# Side-chain swaps in a nanobody against UPF0235 protein PUV_11520

A tyrosine on a helix, with aliphatic side chains and a lysine for company, gave this site its character. It belonged to our target, UPF0235 protein PUV_11520 from Parachlamydia, and the binder facing it was a nanobody. All the structures and binding effects described here were predicted by computer, and none was measured.

The target sequence was: MTLSQTTLAIKVIPNASRNAILGWENDELKMYIASVPEKGKANEAVIKFLAKFLGLRKQQIQIIRGETNRHKILQIEGIDKTKLIDYINKNMG

The starting nanobody was: QLQLVESGGGLVQAGGSMRLSCAASRNVEDFAMGWHRQAPGKQRELVAKIHLGVTNYADSVKGRFTISRDNTKNTVYLQMNSLKVEDTAVYYCAAQENILSGDYWGQGTQVTVSS

Here is the predicted structure of the unmutated complex.
């Protein structure tokens, strides 16, 4: 049976005009978040956007490192790493 | 279940334009939607995808094709400009509800580009 959770390293650029996934940079998923740079609001927007993008519930996504840093590590429940990467690549460019 | 019906295909001269439509049987606003194509004797390939405003395109169609959607009509479009003979294929609409689901596929619409 496959693992039921995985991690994802991201780089967040807040205060953007829209939410977007830009691609991989140094093994991090680079993204724009249309939220003010206040830490709590940007983190909330990241989780909301990724949950909707993946079609998962927000409770399945947690920031486990980098809460106050643009470089964050997320834990995502209910999927394995291969499926996560394939889906992101399939729906990104 | 979700049904997808492609339309708008046909015969067009090279250099011409054509718009394909994919009508969904229900709301697909949160689905990842895309167009794929399969030329005779070749594997099906991704053409364009759109999900939550994020789009991507095959290198062979960048700058010529545009994917868009109208959620009030449950419809996804593929605008194809500057068509080449190489674009001749059956074009399929695809939808994926979430990372855990499989894909839904339409039956396809033929696009033929004549020189």
């Amino acid at each position: 049976m496959t693992l039921s959770q995985t991690t994802l390293a991201i780089k967040v650029i807040p205060n953007a005009s829209r939410n977007a996934i830009l691609g991989w940079e140094n093994d991090e998923l680079k993204m724009y978040i249309a939220s003010v740079p206040e830490k709590g609001k940007a983190n909330e927007a990241v989780i909301k956007f990724l949950a909707k993008f993946l079609g998962l519930r927000k409770q399945q996504i947690q920031i486990i490192r980098g809460e106050t840093n643009r470089h964050k590590i997320l834990q995502i429940e209910g999927i394995d790493k291969t499926k996560l990467i394939d889906y992101i690549n399939k729906n990104m460019g | 279940q979700l049904q997808l019906v492609e339309s708008g295909g046909g015969l067009v001269q090279a250099g011409g334009s054509m718009r394909l439509s994919c009508a969904a049987s229900r709301n697909v606003e949160d689905f990842a939607m895309g167009w794929h194509r399969q030329a005779p004797g070749k594997q099906r390939e991704l053409v364009a995808k759109i999900h939550l405003g994020v789009t991507n395109y095959a290198d062979s169609v960048k700058g010529r094709f545009t994917i868009s959607r109208d959620n009030t009509k449950n419809t996804v479009y593929l605008q194809m400009n500057s068509l080449k003979v190489e674009d001749t294929a059956v074009y399929y609409c695809a939808a994926q509800e979430n990372i855990l689901s499989g894909d839904y596929w339409g039956q396809g619409t033929q696009v033929t580009v004549s020189s």

Residues were numbered sequentially along each chain, without an antibody numbering scheme. At the outset, the binder's CDR3 loop lay against that tyrosine, target Tyr87, and its hydrophobic neighbours. CDR2 covered target Phe53 and the end of the target chain, while CDR1 supplied a salt bridge to target Lys52. Each step made one or more swaps in the best binder so far, which we will call the template.

1. We began with p.Gln96Leu in CDR3, where the glutamine rested against target Tyr87 and hydrogen-bonded to target Lys90. Computed binding went down sharply. The variant could not be placed on the target with confidence. Leucine had similar bulk but no amide, so the loss of a polar partner for the lysine was a plausible cause.

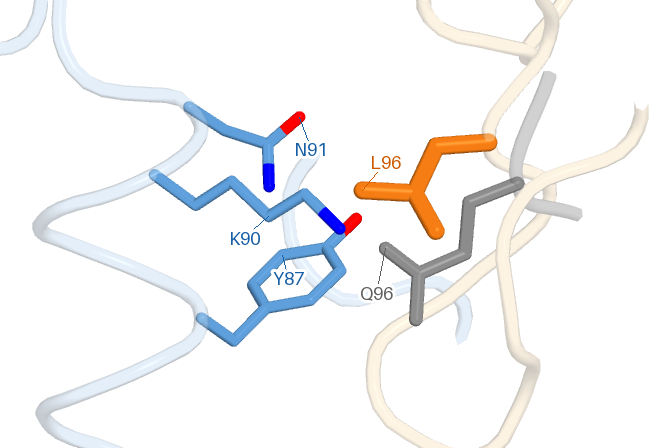
The swap p.Gln96Leu is shown near target Tyr87, Lys90 and Asn91, with the old side chain gray, the new one orange and target residues blue. Each close-up shows one of several predicted models, with close polar atoms joined by dashes; the text goes by what most predictions agree on, which may be fewer bonds.

2. In CDR2, p.Lys49Asp reversed the charge of a lysine that lay against another positive residue, target Lys90. The variant was predicted to bind far worse. No reliable bound structure emerged. The opposite charge looked attractive on paper, but aspartate may have been too short to replace the packing of the lysine's long stem.

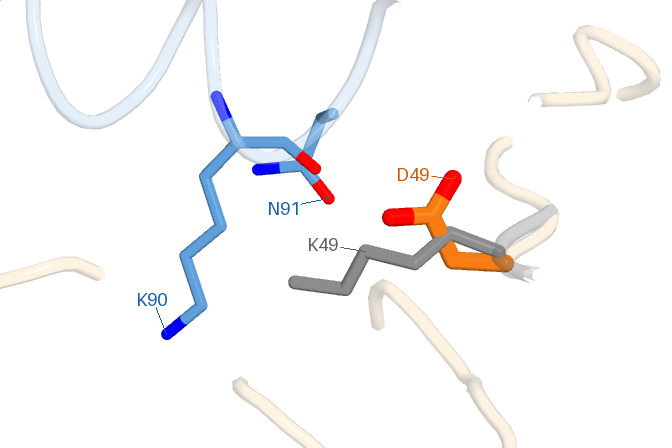
The p.Lys49Asp variant is laid onto the earlier pose beside target Lys90 and Asn91.

3. The swap p.Leu52Asp replaced a CDR2 leucine that leaned on target Lys52 and Phe53. It was predicted to be very harmful. The binding arrangement became uncertain, perhaps because stripping water from a carboxylate beside an aromatic ring cost more than the nearby lysine could repay.

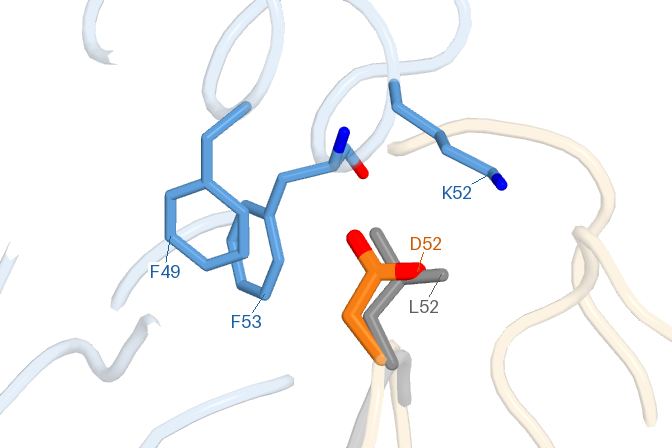
The p.Leu52Asp variant is overlaid on the earlier pose with target Phe49, Lys52 and Phe53.

4. Back in CDR3, p.Asn98Val changed the residue that sat against target Gly55. The modelled interface deteriorated badly, leaving no trustworthy contacts to inspect. Facing a glycine meant facing backbone, and valine, branched close to its own main chain, may have fitted awkwardly there.

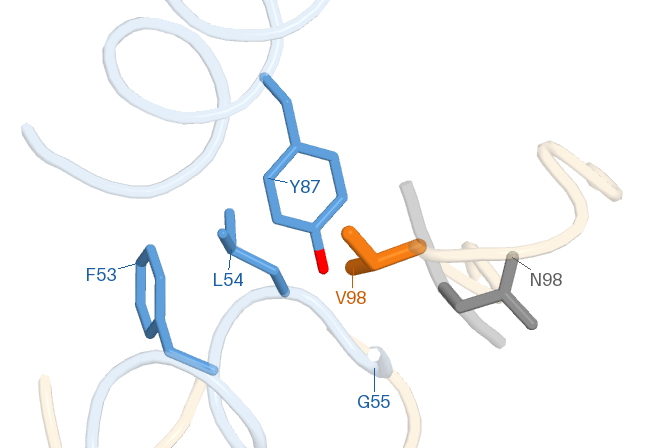
The p.Asn98Val variant is superposed on the earlier pose near target Phe53, Leu54, Gly55 and Tyr87.

5. With p.Asn98Phe, the same asparagine opposite target Gly55 became aromatic. Computed binding fell a long way, and no convincing complex formed. The ring was probably too large for so close an approach to the target loop.

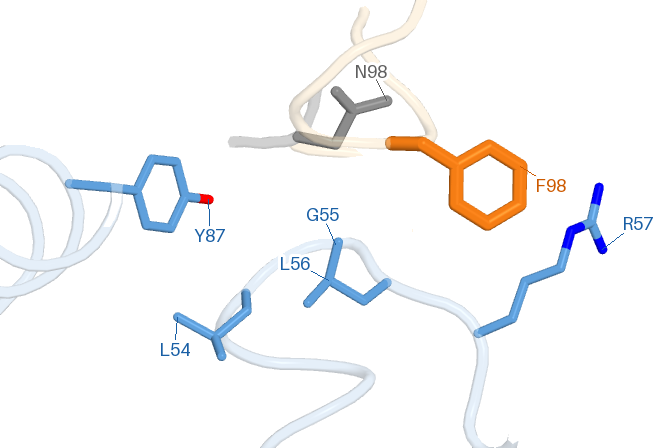
Here p.Asn98Phe appears with target Leu54, Gly55, Leu56, Arg57 and Tyr87.

6. Next came p.Asn56Val + p.Asn98Ser. Binder Asn56, in CDR2, had hydrogen-bonded to the backbone of target Met92 and touched both Met92 and Gly93, while binder Asn98 met target Gly55. The pair was predicted to bind far better and became the template. Val56 lay against target Met92, Ser98 kept the glycine contact, and binder Leu100 reached target Leu56, although the salt bridge from binder Asp103 to target Lys90 disappeared. The smaller serine may have let CDR3 settle closer, but this step could not divide the credit between the swaps.

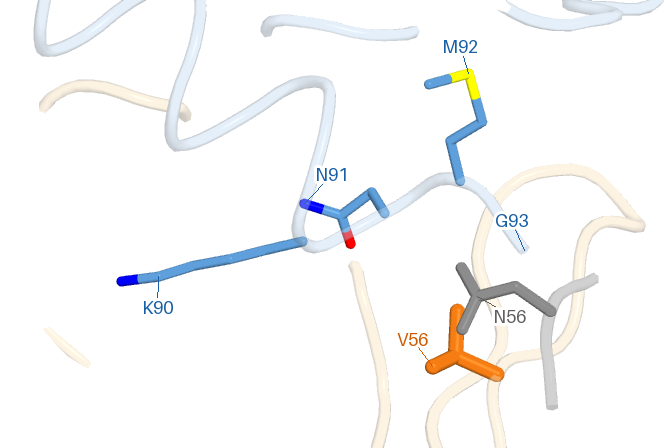
The p.Asn56Val swap is drawn beside target Lys90, Asn91, Met92 and Gly93.

7. In p.Leu52Glu + p.Ser98Tyr, the outgoing leucine touched target Phe49, Lys52 and Phe53, and the serine touched target Gly55. Together the swaps were predicted to be strongly harmful. There was no dependable placement of the binder. Either swap could have been responsible, since an acid at binder position 52 and a ring at 98 had each fared poorly alone.

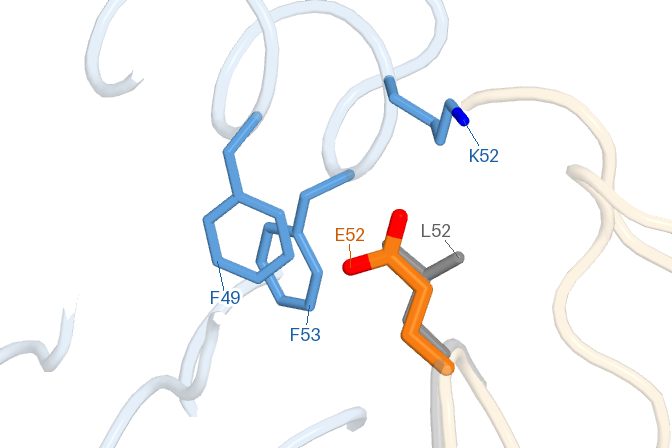
The variant carrying p.Leu52Glu is laid onto the earlier pose near target Phe49, Lys52 and Phe53.

8. The swap p.Ser98Trp put tryptophan where serine had met target Gly55. Computed binding dropped steeply, and the bound structure was again uncertain. With the valine and phenylalanine results, this suggested little room for bulk or branching.

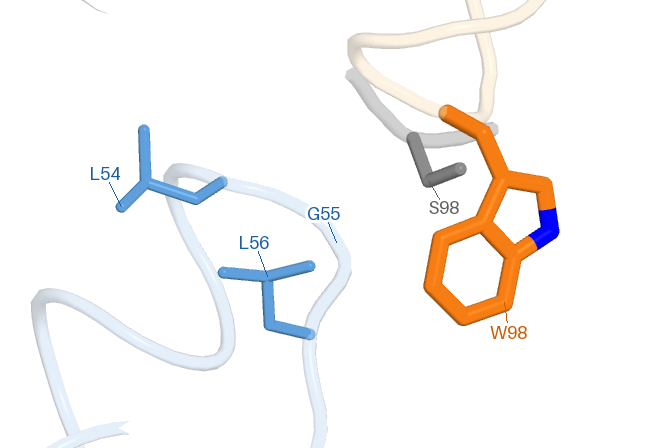
This view shows p.Ser98Trp with target Leu54, Gly55 and Leu56.

9. Then p.Gln96Ser shortened the glutamine, which in this template rested on target Tyr87. The variant was predicted to bind much worse. Its contacts could not be read reliably, but serine, though polar, probably lacked the reach to cover the tyrosine ring.

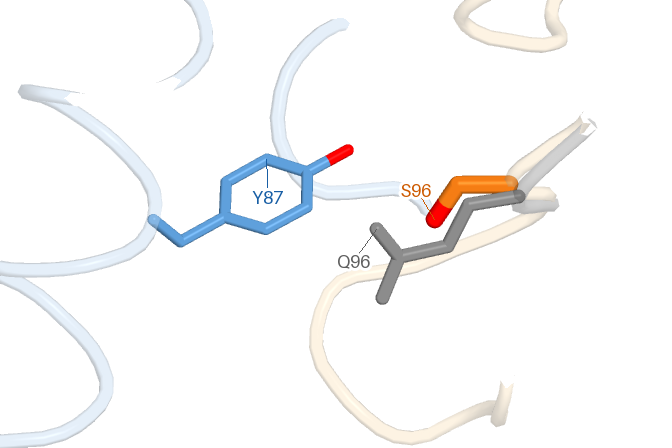
The p.Gln96Ser swap is shown opposite target Tyr87.

10. With p.Val56Lys, a long, charged side chain replaced the valine lying against target Met92. The modelled interface improved, and this became the template. The lysine retained that contact and hydrogen-bonded to the backbone of target Asn89. Nearby, binder Lys49 gained a hydrogen bond to target Asn91, and binder Val54 met target Phe53. Length probably mattered, carrying an amino group to a carbonyl near the end of the target helix.

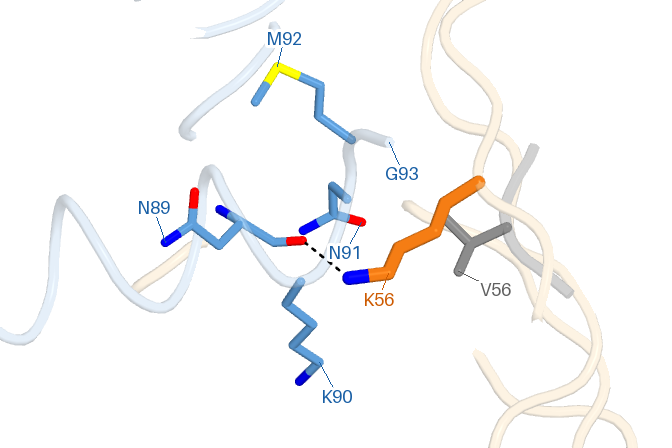
Here p.Val56Lys is drawn with the target stretch from Asn89 to Gly93.

11. The swap p.Gln96Arg replaced a glutamine that now both touched target Tyr87 and hydrogen-bonded to target Lys90. It was predicted to be very harmful. Arginine kept only the tyrosine contact. Binder Lys49 switched its hydrogen bond from target Asn91 to the Lys90 backbone, binder His51 lost its bond to the backbone of target Phe53, and binder Leu52 left target Phe49. A larger, positive group near the target lysine may have unsettled the wider interface.

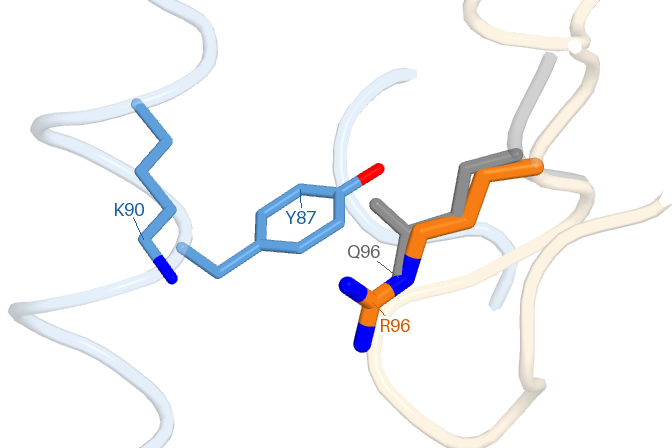
The p.Gln96Arg swap appears beside target Tyr87 and Lys90.

12. In p.Gln96Glu, that same partner of target Tyr87 and Lys90 became an acid of nearly identical shape. Computed binding went down heavily. Yet glutamate kept the tyrosine contact and formed a salt bridge with the lysine, and binder Asp30 gained packing against target Lys52. These contacts did not explain the result; the cost of partly burying a charge was one possibility.

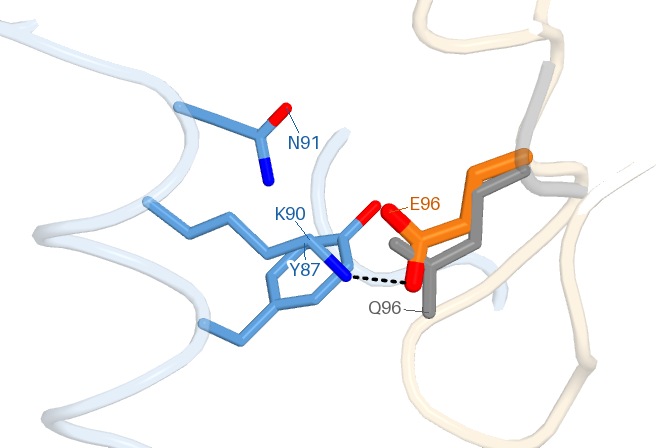
This close-up shows p.Gln96Glu with target Tyr87, Lys90 and Asn91.

13. Next, p.Lys56Asn exchanged the lysine that bonded to the backbone of target Asn89 and touched target Met92. The modelled interface deteriorated greatly. Asparagine bonded to the Met92 backbone and lay against target Met92 and Gly93, but binder Lys49 lost its bond to target Asn91 and binder Val54 left target Phe53. A hold on the tip of the target chain was apparently worth less than one on the helix.

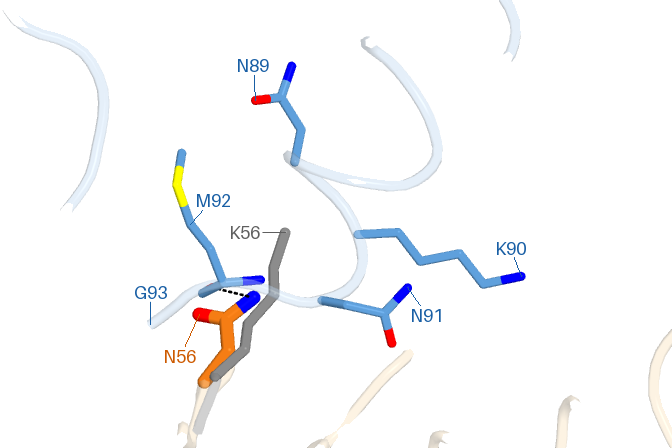
The p.Lys56Asn swap is shown along target residues Asn89 to Gly93.

14. The swap p.Tyr57Asn changed a CDR2 tyrosine that only grazed target Gly93. This variant was predicted to bind far worse. Asparagine found no lasting partner on the target, and the losses at binder Lys49, His51 and Leu52 from step 11 recurred, despite new contacts with target Lys52 and the Lys90 backbone. The tyrosine may have supported the shape of CDR2 from within the nanobody.

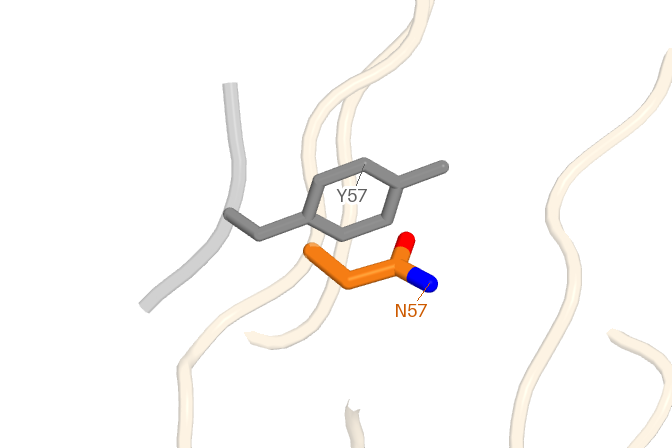
The p.Tyr57Asn swap is shown with no target residue near enough to draw.

15. With p.Val54Met, a CDR2 valine touching target Phe53 and Met92 gave way to a longer side chain. Computed binding went up, and the variant became the template. Methionine contacted target Ala20, Ile21, Phe49 and Phe53, giving up Met92, while binder Lys49 lost its bond to target Asn91. The flexible, nonpolar chain seemed to cover a hydrophobic patch beyond the reach of valine.

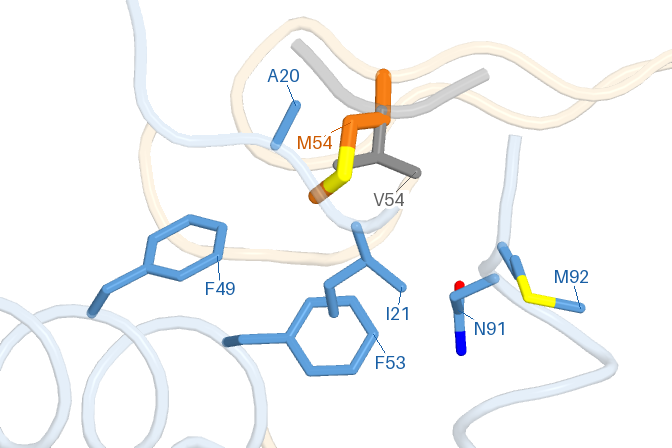
Here p.Val54Met appears with target Ala20, Ile21, Phe49, Phe53, Asn91 and Met92.

16. Then p.Leu52Val trimmed the leucine resting on target Phe49, Lys52 and Phe53. It was predicted to be harmless, with no clear gain, so the template stayed. Valine kept the same partners, which probably explained the tolerance. Elsewhere, binder His51 gained a hydrogen bond to target Tyr87, and binder Met54 lost touch with target Phe49.

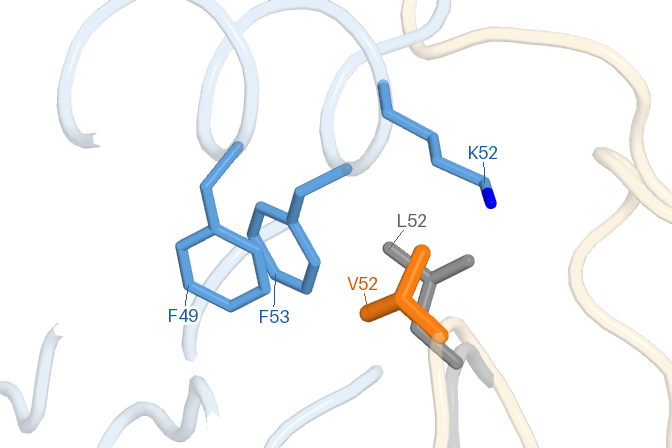
The p.Leu52Val swap is drawn against target Phe49, Lys52 and Phe53.

17. The pair p.Lys56Asn + p.Ile99Pro involved two loops. Binder Lys56 bonded to the backbone of target Asn89. Binder Ile99, in CDR3, shared a backbone hydrogen bond with target Leu54 and nestled among target Leu54, Leu56, Ile79, Lys83, Leu84 and Tyr87. The modelled interface deteriorated severely. Asn56 bonded to the backbone of target Met92, and proline touched only target Leu54, Ile79 and Tyr87. Binder His51 gained contacts, but binder Lys49 and Gln96 let go of target Lys90. Proline had no amide hydrogen to donate, which probably cost the backbone bond, though the asparagine swap had been damaging alone and the blame could not be separated.

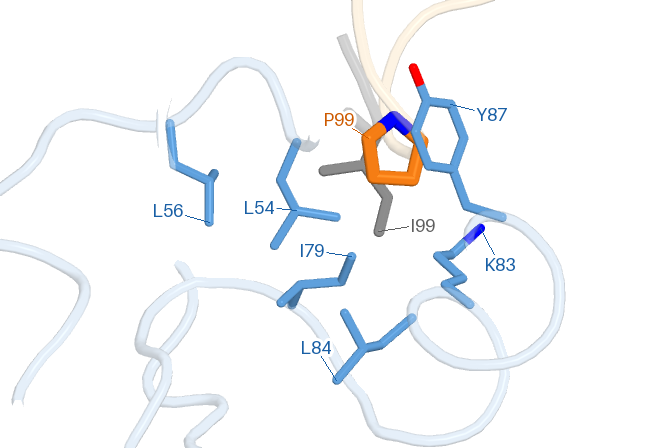
The p.Ile99Pro swap is shown among target Leu54, Leu56, Ile79, Lys83, Leu84 and Tyr87.

18. In p.Asp30Glu + p.Leu52Gln, the CDR1 aspartate had touched target Lys52 and formed a salt bridge with it, and the leucine had contacted target Phe49, Lys52 and Phe53. Computed binding stayed about level, and the template was kept. Glutamate merely brushed the lysine, while glutamine held target Lys52 and Phe53. New contacts from binder Lys49 and His51 to target Asn91, and from His51 to target Tyr87, may have offset the losses.

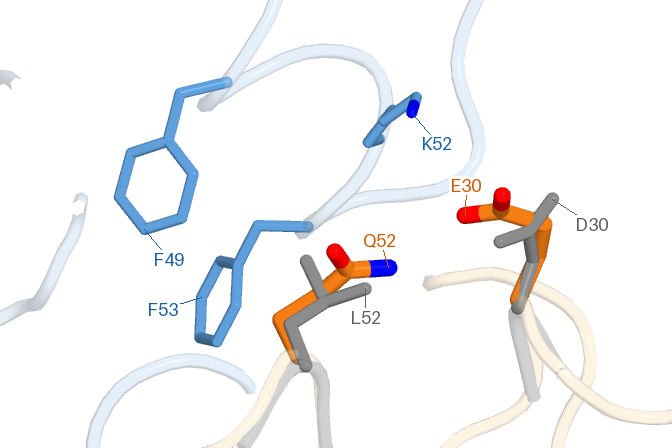
The swaps p.Asp30Glu + p.Leu52Gln appear with target Phe49, Lys52 and Phe53.

19. The swap p.Thr55Met lengthened a CDR2 residue in glancing contact with target Gly93. It was predicted to be harmless but no real help, and was not carried forward. Binder Lys49 regained its bond to target Asn91, yet methionine still only skimmed the glycine, presumably having little surface within reach.

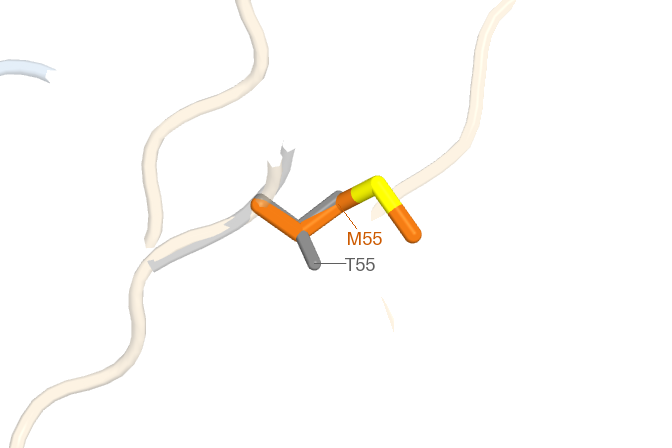
The p.Thr55Met swap is shown with no target residue in drawing range.

The best design was therefore the template from step 15. It carried p.Val54Met + p.Asn56Lys + p.Asn98Ser relative to the start and was predicted to bind far better.

Its sequence was: QLQLVESGGGLVQAGGSMRLSCAASRNVEDFAMGWHRQAPGKQRELVAKIHLGMTKYADSVKGRFTISRDNTKNTVYLQMNSLKVEDTAVYYCAAQESILSGDYWGQGTQVTVSS

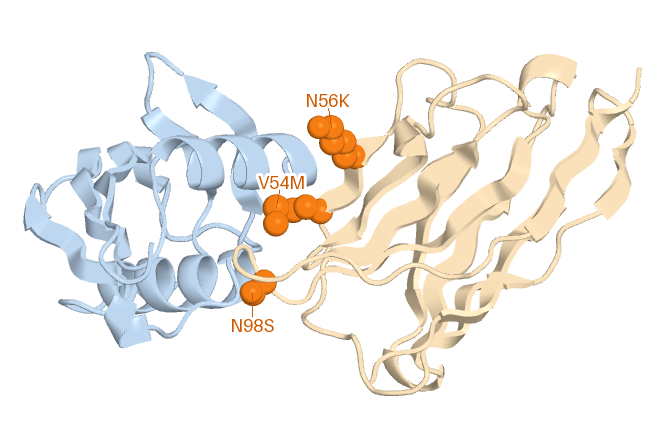
The whole final complex shows the target in pale blue, the binder in pale orange and side chains differing from the start as orange spheres.

So what did this target want from a binder? In CDR3, the predictions favored a design with aliphatic Ile99 and Leu100 on the hydrophobic surface around target Leu56 and Ile79, and a backbone hydrogen bond to target Leu54. They favored a small, polar residue at binder position 98, opposite target Gly55, and a neutral glutamine at 96 to span target Tyr87 and Lys90.

In CDR2, they favored reach: methionine at 54 for the patch around target Phe49 and Phe53, and lysine at 56 for the backbone of target Asn89. Binder Lys49 and Tyr57 appeared worth keeping, and binder His51 held the backbone of target Phe53, though it was never varied. Binder position 52 accepted uncharged alternatives to leucine, and the CDR1 salt bridge seemed dispensable in the one pair that tested it.

The predictions argued against acids at binder positions 49 and 52, branching or rings at 98, and charged, short or purely hydrophobic replacements at 96, with proline at 99 also suspect. Above all, an acid placed beside a target lysine was no guarantee of better computed binding.